How does an antibody hold a surface where charges of both signs lie among polar and nonpolar side chains? Covering a charged group strips water from it, and that cost has to be weighed against whatever the new contact offers. The site considered here, on the GrdX protein from Synergistota, posed this problem with helices bearing glutamates, strands bearing arginines, and a loop in which more arginines sat between a valine and a tyrosine.

Target sequence: MSDVDSLGIVTNNPRMTADFAVVHGVVRLYGVEGSPLDVLTRAETLLQEGYRLVSAPLPPNIPLMRAPYRSLLVQRDVRRYDVAGLKALAKARERMETQRAIDASAGPGSDADFALIDEELLLRTLRDHKLGLALDAGGGEASR

Starting antibody Fv: VH: EVTLKESGPALVKPTQTLTLTCTFSGFSELDLFNFFGWIRQPPGKALEWLANILYNNTKRYNPSLKNRLTISKDTSKNQVVLTMTNMDPVDTATYYCARLMNYYIKVWGQGTMVTVSS VL: DIQMTQSPSSLSASVGDRVTITCLASEDIEDYLAWYQQKPGKAPKLLIYAADKLQSGVPSRFSGSGSGTDYTLTISSLQPEDFATYYCQQHENGHRTFGGGTKVEIK

Here is the predicted structure of the unmutated complex.
């Protein structure tokens, strides 16, 4: 199985559809009902069952920590247990819970706008990951 | 260094519910991200996985036994508990508590023999 | 659910022999396979993970190979301490399935 074929999306974002996954070469779509915190929980489960975390799980700013949607990229990785990813998920959960307790409002913007922003963040992560794979495949010593 | 100790009855009558408790010691901060499970082995027979409980309380069960099994965890007591209903003599086995990572079992308990007979 | 067929169920071998044990999965398990060694009266011990990765402290005479549905454990030169029962175990789908075991006995 190629590294691209081992990719999965964990998401509560309605823009992440089966068609989206096919178009972008992602073979696994893990839909989550509930909040972004429930997305973190599903990612934690996957990491314990043979995935590593590709996405940075903490949203890049405070409004996005309160947003209604989150998508995370994961990859099957049979060779290691991603403890660093689990620590990153736990820290992201703590900070998101703190910010949501301070203010339940995500601020100005619609749910549709937040869904688009989340999609753009995921696509950036996917592009960077695919670029990293392409550079590794083109390198002199590919298997190290 | 994590150690595991199983406790529970050594003898159970048919139809009764088995309750096994696994107590952890030597727990470290990194061990908060591991998960635990139960495996059994009838005398002279193969290992059989029963259940896992992940650190985030997600539970996985052997599909052939799912209706008879419940796994739970009490982190304040450093315990994992398995219950198995409607015991039968074919359930006679050594029961192991285990600490698991993704795809392999890192630490096994010593095992406790449970006999099911009248 | 995924079934694991392990063969042979037993074998007799002499010290120094090369031993091979095979596990067949009912579905592609994508290298999510481990090998365990168990001696009588003892809990199992992990030998190989991720199909071909040697666990720390395990002698280099043990090796794992295979992919997809077909996996093999090899002991290149059998030693007296290697007489034991060996199990494969898959965990691709979040469930765990052990093979039936292979008892390696002294000839």
């Amino acid at each position: 199985m190629s590294d691209v074929d081992s990719l999965g999306i964990v998401t509560n974002n309605p823009r992440m559809t089966a068609d989206f996954a096919v178009v972008h070469g992602v073979v696994r779509l893990y839909g989550v009902e509930g909040s972004p915190l429930d997305v973190l929980t599903r990612a934690e489960t996957l990491l314990q069952e043979g995935y590593r975390l590709v996405s940075a799980p903490l949203p890049p700013n405070i409004p996005l920590m309160r947003a209604p949607y989150r998508s995370l990229l994961v990859q099957r990785d049979v060779r290691r247990y991603d403890v660093a990813g689990l620590k990153a998920l736990a820290k992201a959960r703590e900070r998101m819970e703190t910010q949501r307790a301070i203010d339940a409002s995500a601020g100005p913007g619609s749910d549709a706008d937040f869904a688009l922003i989340d999609e753009e963040l995921l696509l950036r992560t996917l592009r960077d990951h695919k670029l990293g794979l392409a550079l590794d495949a083109g390198g002199g010593e590919a298997s190290r | 260094e994590v150690t595991l100790k199983e406790s529970g009855p050594a003898l159970v009558k048919p139809t009764q519910t088995l309750t096994l408790t696994c107590t952890f010691s030597g727990f470290s901060e990194l061990d908060l991200f591991n998960f635990f499970g139960w495996i059994r082995q009838p005398p002279g027979k193969a290992l059989e996985w029963l259940a896992n409980i992940l650190y985030n309380n997600t539970k996985r069960y052997n599909p052939s036994l799912k209706n008879r099994l419940t796994i739970s965890k009490d982190t304040s007591k450093n315990q994992v508990v398995l219950t198995m209903t409607n015991m039968d003599p074919v359930d006679t086995a050594t029961y192991y508590c285990a600490r698991l990572m993704n795809y392999y079992i890192k630490v096994w308990g010593q095992g406790t023999m449970v006999t099911v007979s009248s | 659910d995924i079934q694991m067929t392990q063969s042979p169920s037993s074998l007799s071998a002499s010290v120094g022999d090369r031993v091979t044990i095979t596990c067949l999965a009912s579905e592609d398990i994508e290298d999510y396979l481990a090998w365990y060694q168990q001696k009588p009266g003892k809990a199992p011990k992990l030998l190989i993970y991720a199909a071909d990765k040697l666990q720390s402290g395990v002698p280099s005479r043990f090796s794992g190979s295979g992919s997809g549905t077909d996996y093999t454990l090899t002991i290149s030169s059998l030693q007296p301490e290697d007489f034991a029962t060996y199990y494969c175990q898959q965990h691709e789908n979040g469930h765990r399935t052990f093979g039936g075991g292979t008892k390696v006995e002294i000839k």

Numbering is sequential along each chain and follows no antibody scheme. Antibody residues are marked heavy or light, and all others belong to the target. Every structure and outcome below was computed, and none was measured at the bench.

In the starting model, CDR-H2 lay against the target helix running from Thr41 to Glu49, while CDR-H1 and CDR-H3 met the region around Tyr81. The light chain reached target Arg28, Arg76, Val78 and Arg79. Each trial was made from, and compared with, the best design up to that point, called the working design.

In trial 1, the binder was altered by heavy N56S, and its predicted grip on the target was loosened. In CDR-H2, heavy Asn56 had hydrogen-bonded to target Thr45 and to the backbone of Thr41. The variant could not be placed reliably, so its contacts were unknown. Serine is shorter and lacks the amide, and it may have been unable to bridge these successive turns of the helix. The starting design was retained.

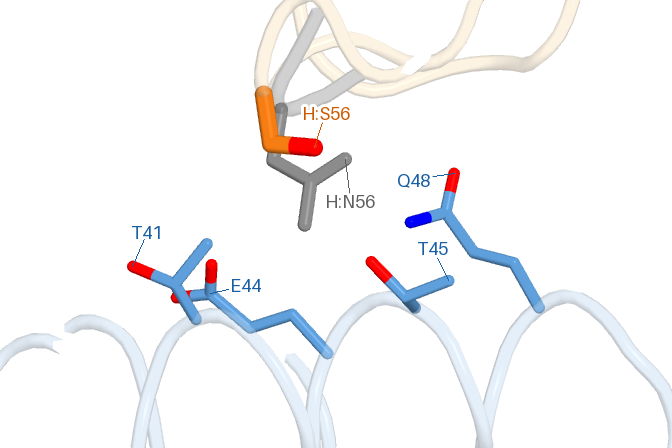
Heavy N56S, laid onto the earlier pose near target Thr41, Glu44, Thr45 and Gln48, with the old side chain gray, the new one orange and target residues blue. The close-ups each come from a single predicted structure, whose polar contacts are dashed; the description keeps to bonds found in a majority of the models.

For trial 2, heavy F33W + heavy Y55R, the computed result was weaker binding. Heavy Phe33 in CDR-H1 had rested against target Leu86 and Lys87 while its backbone hydrogen-bonded to Tyr81. Heavy Tyr55 in CDR-H2 had both touched and hydrogen-bonded to target Glu44 and Gln48. No dependable pose emerged for the variant. Tryptophan may have been too bulky, or arginine a poor substitute for a flat ring, but the two effects could not be separated. Neither mutation was kept.

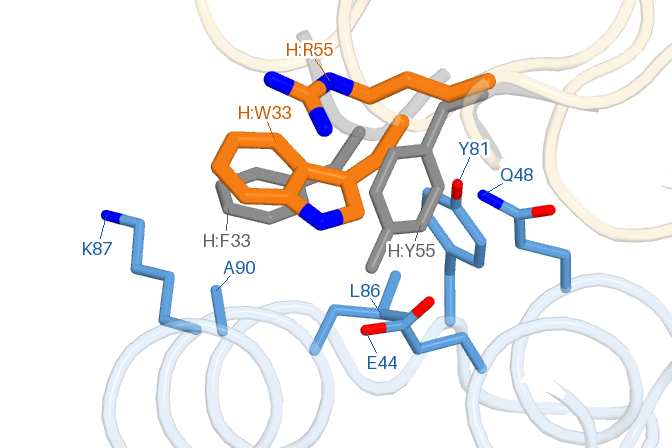
Heavy F33W + heavy Y55R, with target Glu44, Gln48, Tyr81, Leu86 and Lys87.

In trial 3, the affinity of the heavy N102L + light E92S variant was estimated to be lower than that of the working design. Heavy Asn102 in CDR-H3 had hydrogen-bonded to the backbone of target Arg80 and leaned on Tyr81, and light Glu92 in CDR-L3 had formed a salt bridge with Arg76. A leucine side chain cannot hydrogen-bond and serine carries no charge, so either loss could have mattered. The variant's position on the target was uncertain, and both mutations were dropped.

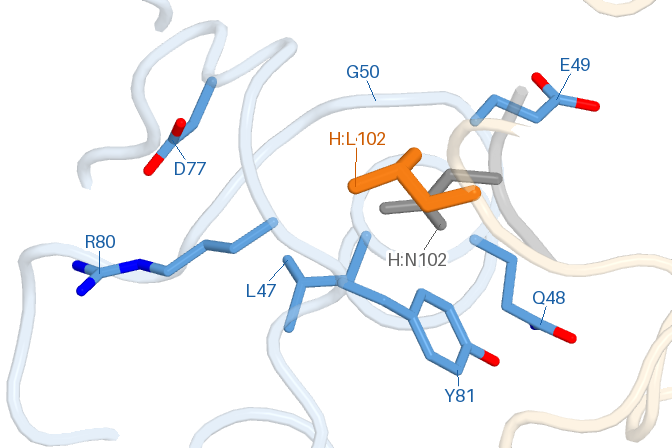
Heavy N102L, laid onto the earlier pose, with target Gln48, Glu49, Arg80 and Tyr81.

Trial 4 altered the binder by light Y32F + light E92D, and its modelled grip was greatly tightened. In CDR-L1, light Phe32 lay against target Gly50, Arg76 and Val78 as the tyrosine had, but gave up the hydrogen bond to the Gly50 backbone. The shorter light Asp92 lost the salt bridge to Arg76 and had no consistent partner in this model. These contacts did not explain the gain. Burying the tyrosine hydroxyl may have cost more than its hydrogen bond repaid, but neither mutation was tested alone. Both entered the working design.

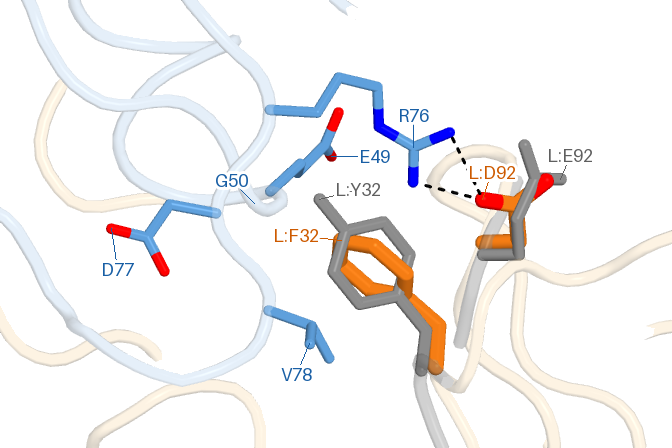
Light Y32F + light E92D, with target Gly50, Arg76 and Val78.

Trial 5, heavy R60E, gave weaker computed binding. Heavy Arg60 in CDR-H2 had formed a salt bridge with target Glu49, and the mutation put an acid beside that acid. Light His91 and light Arg96 picked up a hydrogen bond and a salt bridge to Glu49, respectively, while the backbone of heavy Tyr55 let go of Gln48. The new partners apparently did not make up for turning an attraction into a repulsion, and the arginine stayed.

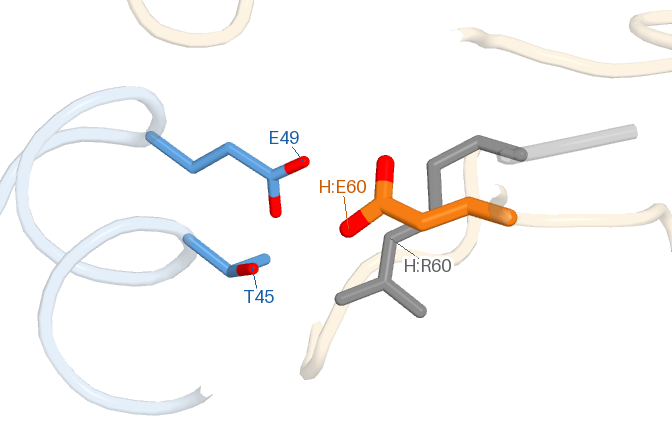
Heavy R60E, with target Thr45 and Glu49.

The light E30R variant of trial 6 had an estimated affinity far below that of the working design. Light Glu30 in CDR-L1 had formed salt bridges with target Arg28 and Arg76. With arginine in its place, the antibody found no well-defined pose. The likely reason was that a positive side chain now faced a positive patch, which had also lost a counter-charge. The glutamate was retained.

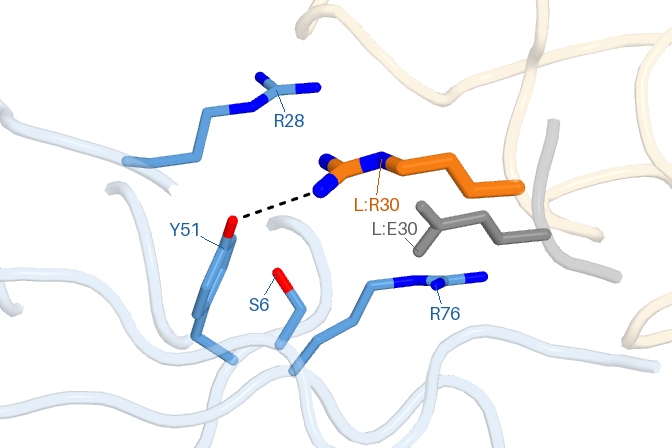
Light E30R, with target Arg28, Tyr51 and Arg76.

In trial 7, the binder was changed by light F32L, which greatly loosened its predicted grip. The ring of light Phe32 had spanned target Gly50, Arg76 and Val78, whereas leucine reached only Val78. Tyrosine and phenylalanine had both covered the whole patch, which suggested that a broad, flat ring mattered here and that being nonpolar was not enough. Phenylalanine remained.

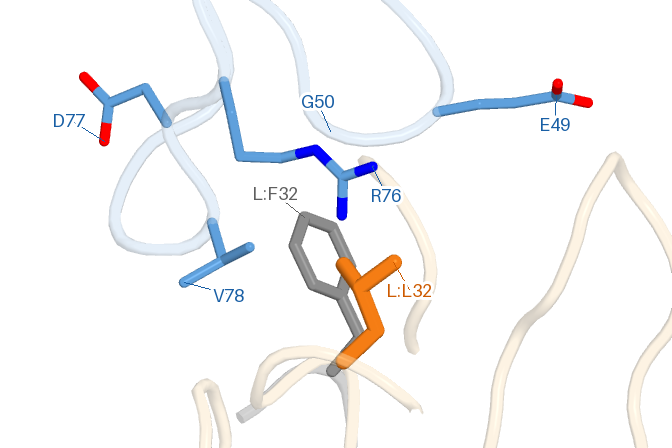
Light F32L, with target Gly50, Arg76 and Val78.

For heavy Y103P, in trial 8, the computation gave tighter binding. In the working design, heavy Tyr103 of CDR-H3 had rested on target Val78. Proline only grazed Val78 and Arg80, and light Asp52 lost its salt bridge with Arg79, so the contacts offered no account of the improvement. Proline restricts the backbone and may have held the loop in a shape suited to the target. It was carried forward.

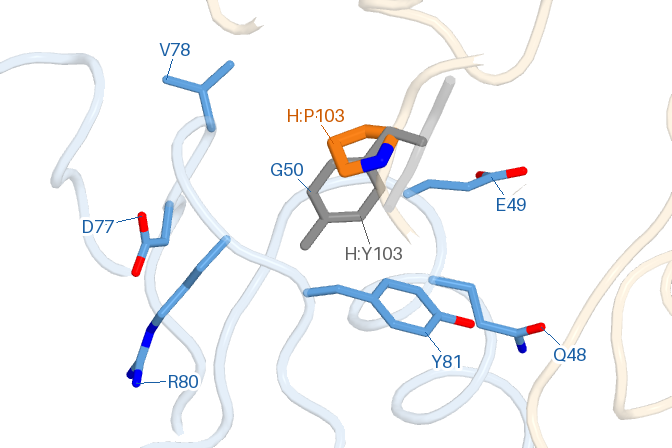
Heavy Y103P, with target Val78, Arg80 and Tyr81.

In trial 9, the heavy N34G variant's affinity was estimated to be higher than that of the working design. Heavy Asn34 in CDR-H1 had made no lasting contact, and glycine merely brushed target Tyr81. The clearer changes were in CDR-H3, where heavy Asn102 gained a hydrogen bond to the backbone of Gln48 and heavy Pro103 settled against Arg79. Removing a side chain may have given the neighboring loop room to fit more closely. Glycine joined the working design.

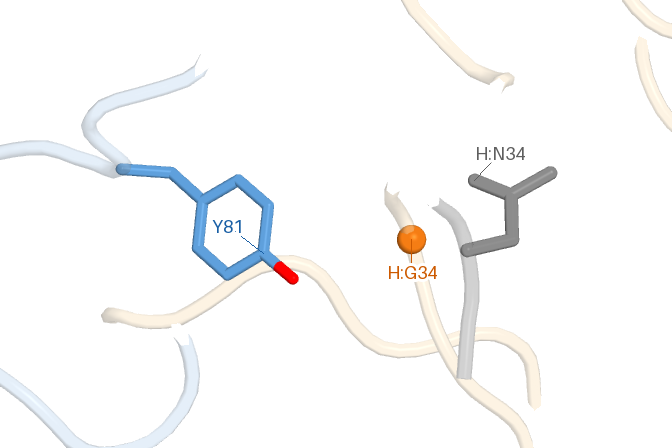
Heavy N34G, with target Tyr81.

Trial 10 altered the binder by heavy Y55K + light G94K, and its predicted hold became much looser. Heavy Lys55 kept the backbone hydrogen bond to target Gln48, and light Lys94 in CDR-L3, like the glycine before it, scarcely met Glu49. Elsewhere, heavy Phe35 parted from Tyr81, and heavy Asn56 lost its packing and hydrogen bond with Glu44. The harm therefore seemed indirect, perhaps through a change in loop shape, and could not be assigned to either lysine. Both were discarded.

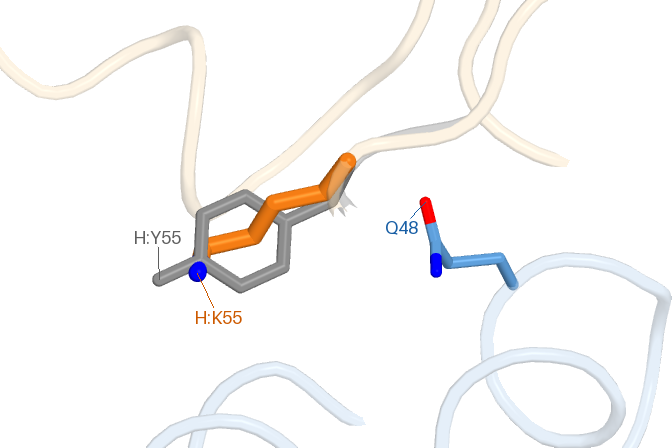
Heavy Y55K, with target Gln48.

For trial 11, heavy N102Y, weaker binding was computed. Heavy Asn102 had hydrogen-bonded to the backbone of target Gln48 and paired backbone to backbone with Tyr81. Tyrosine traded these for a hydrogen bond to the Val78 backbone and broad packing over Gln48, Glu49, Gly50, Val78, Arg80 and Tyr81. Heavy Phe33 gained contact with Val83, but packing was lost between heavy Phe35 and Tyr81, heavy Asn56 and Glu44, and heavy Pro103 and Arg79. The large ring seemed to win its contacts at its neighbors' expense, and asparagine was kept.

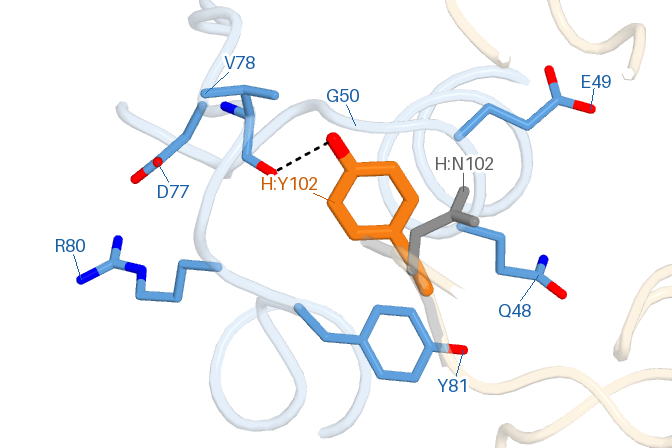
Heavy N102Y, with target Gln48, Glu49, Gly50, Val78, Arg80 and Tyr81.

The heavy P103D variant of trial 12 was estimated to have far lower affinity than the working design. Heavy Pro103 had lain against target Arg79 and Arg80, so an acid might have seemed a natural partner. Instead the pose shifted, and the aspartate sat against the negative Glu49. Heavy Phe33 gained packing on Tyr81 and Val83, and heavy Asn102 switched from the backbone of Gln48 to that of Val78, while heavy Phe35 left Tyr81 and light Phe32 left Gly50. Charge repulsion and a less constrained loop were both plausible causes. Proline stayed.

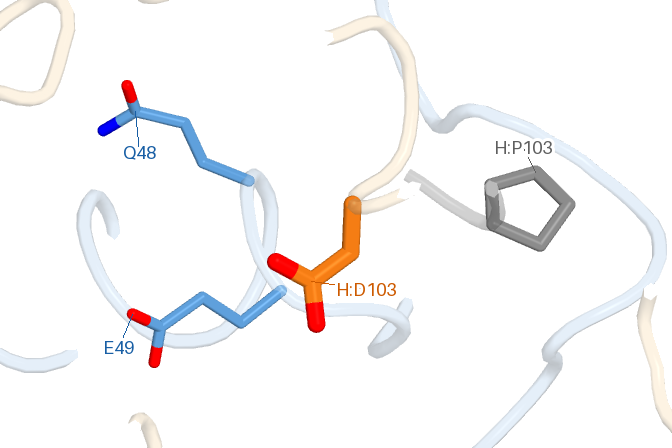
Heavy P103D, with the earlier binder laid onto the new pose near target Gln48 and Glu49.

In trial 13, the binder received heavy Y55D + heavy M101V, and its modelled grip was greatly loosened. The backbone of heavy Tyr55 had hydrogen-bonded to target Gln48, and heavy Met101 in CDR-H3 had pressed against Tyr81. The variant yielded no trustworthy arrangement. Aspartate may have been repelled by the acidic helix, or the short, branched valine may have failed to reach Tyr81. Neither mutation was adopted.

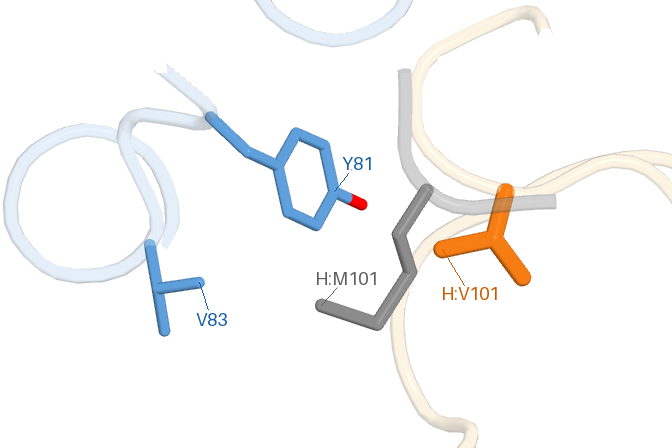
Heavy M101V, with target Tyr81 and Val83.

Trial 14, light D92K, gave far weaker computed binding. Although light Asp92 had lacked a steady partner when introduced, it formed a salt bridge with target Arg76 in the current working design. The lysine variant could not be positioned with confidence. As with light E30R, placing a positive charge opposite Arg76 was the probable cause, and the aspartate was retained.

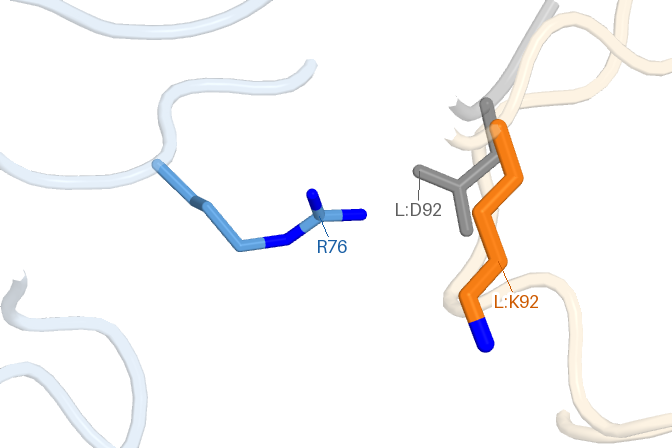
Light D92K, laid onto the earlier pose, with target Arg76.

The best design overall was that of trial 9, carrying heavy N34G + heavy Y103P + light Y32F + light E92D. It was predicted to bind far better than the start, and its interface was modelled with confidence.

Final sequence: VH: EVTLKESGPALVKPTQTLTLTCTFSGFSELDLFGFFGWIRQPPGKALEWLANILYNNTKRYNPSLKNRLTISKDTSKNQVVLTMTNMDPVDTATYYCARLMNPYIKVWGQGTMVTVSS VL: DIQMTQSPSSLSASVGDRVTITCLASEDIEDFLAWYQQKPGKAPKLLIYAADKLQSGVPSRFSGSGSGTDYTLTISSLQPEDFATYYCQQHDNGHRTFGGGTKVEIK

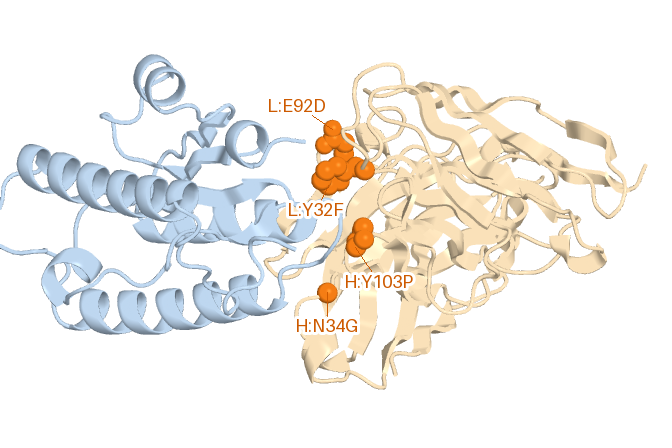
The final complex, with the target pale blue, the binder pale orange and the side chains that differ from the start as orange spheres.

Taken together, the predictions favored matching charge patch by patch: acids at light 30 and light 92 for the basic region around target Arg28 and Arg76, and arginine at heavy 60 for Glu49. They favored an aromatic ring at light 32 over Gly50, Arg76 and Val78, and compact amides at heavy 56 and heavy 102, where asparagine reached the target backbone. Glycine at heavy 34 and proline at heavy 103 also helped, probably by shaping the loops. Heavy Phe33, heavy Phe35 and heavy Met101 supplied nonpolar packing around Tyr81, Leu86 and Lys87, and every variant that replaced heavy Tyr55 fared worse, though none of these four was tested alone. The things to avoid were like charges near Glu49 or Arg76, loss of the ring at light 32, a shorter side chain at heavy 56, and bulk at heavy 102 that added contact while disturbing the fit around it.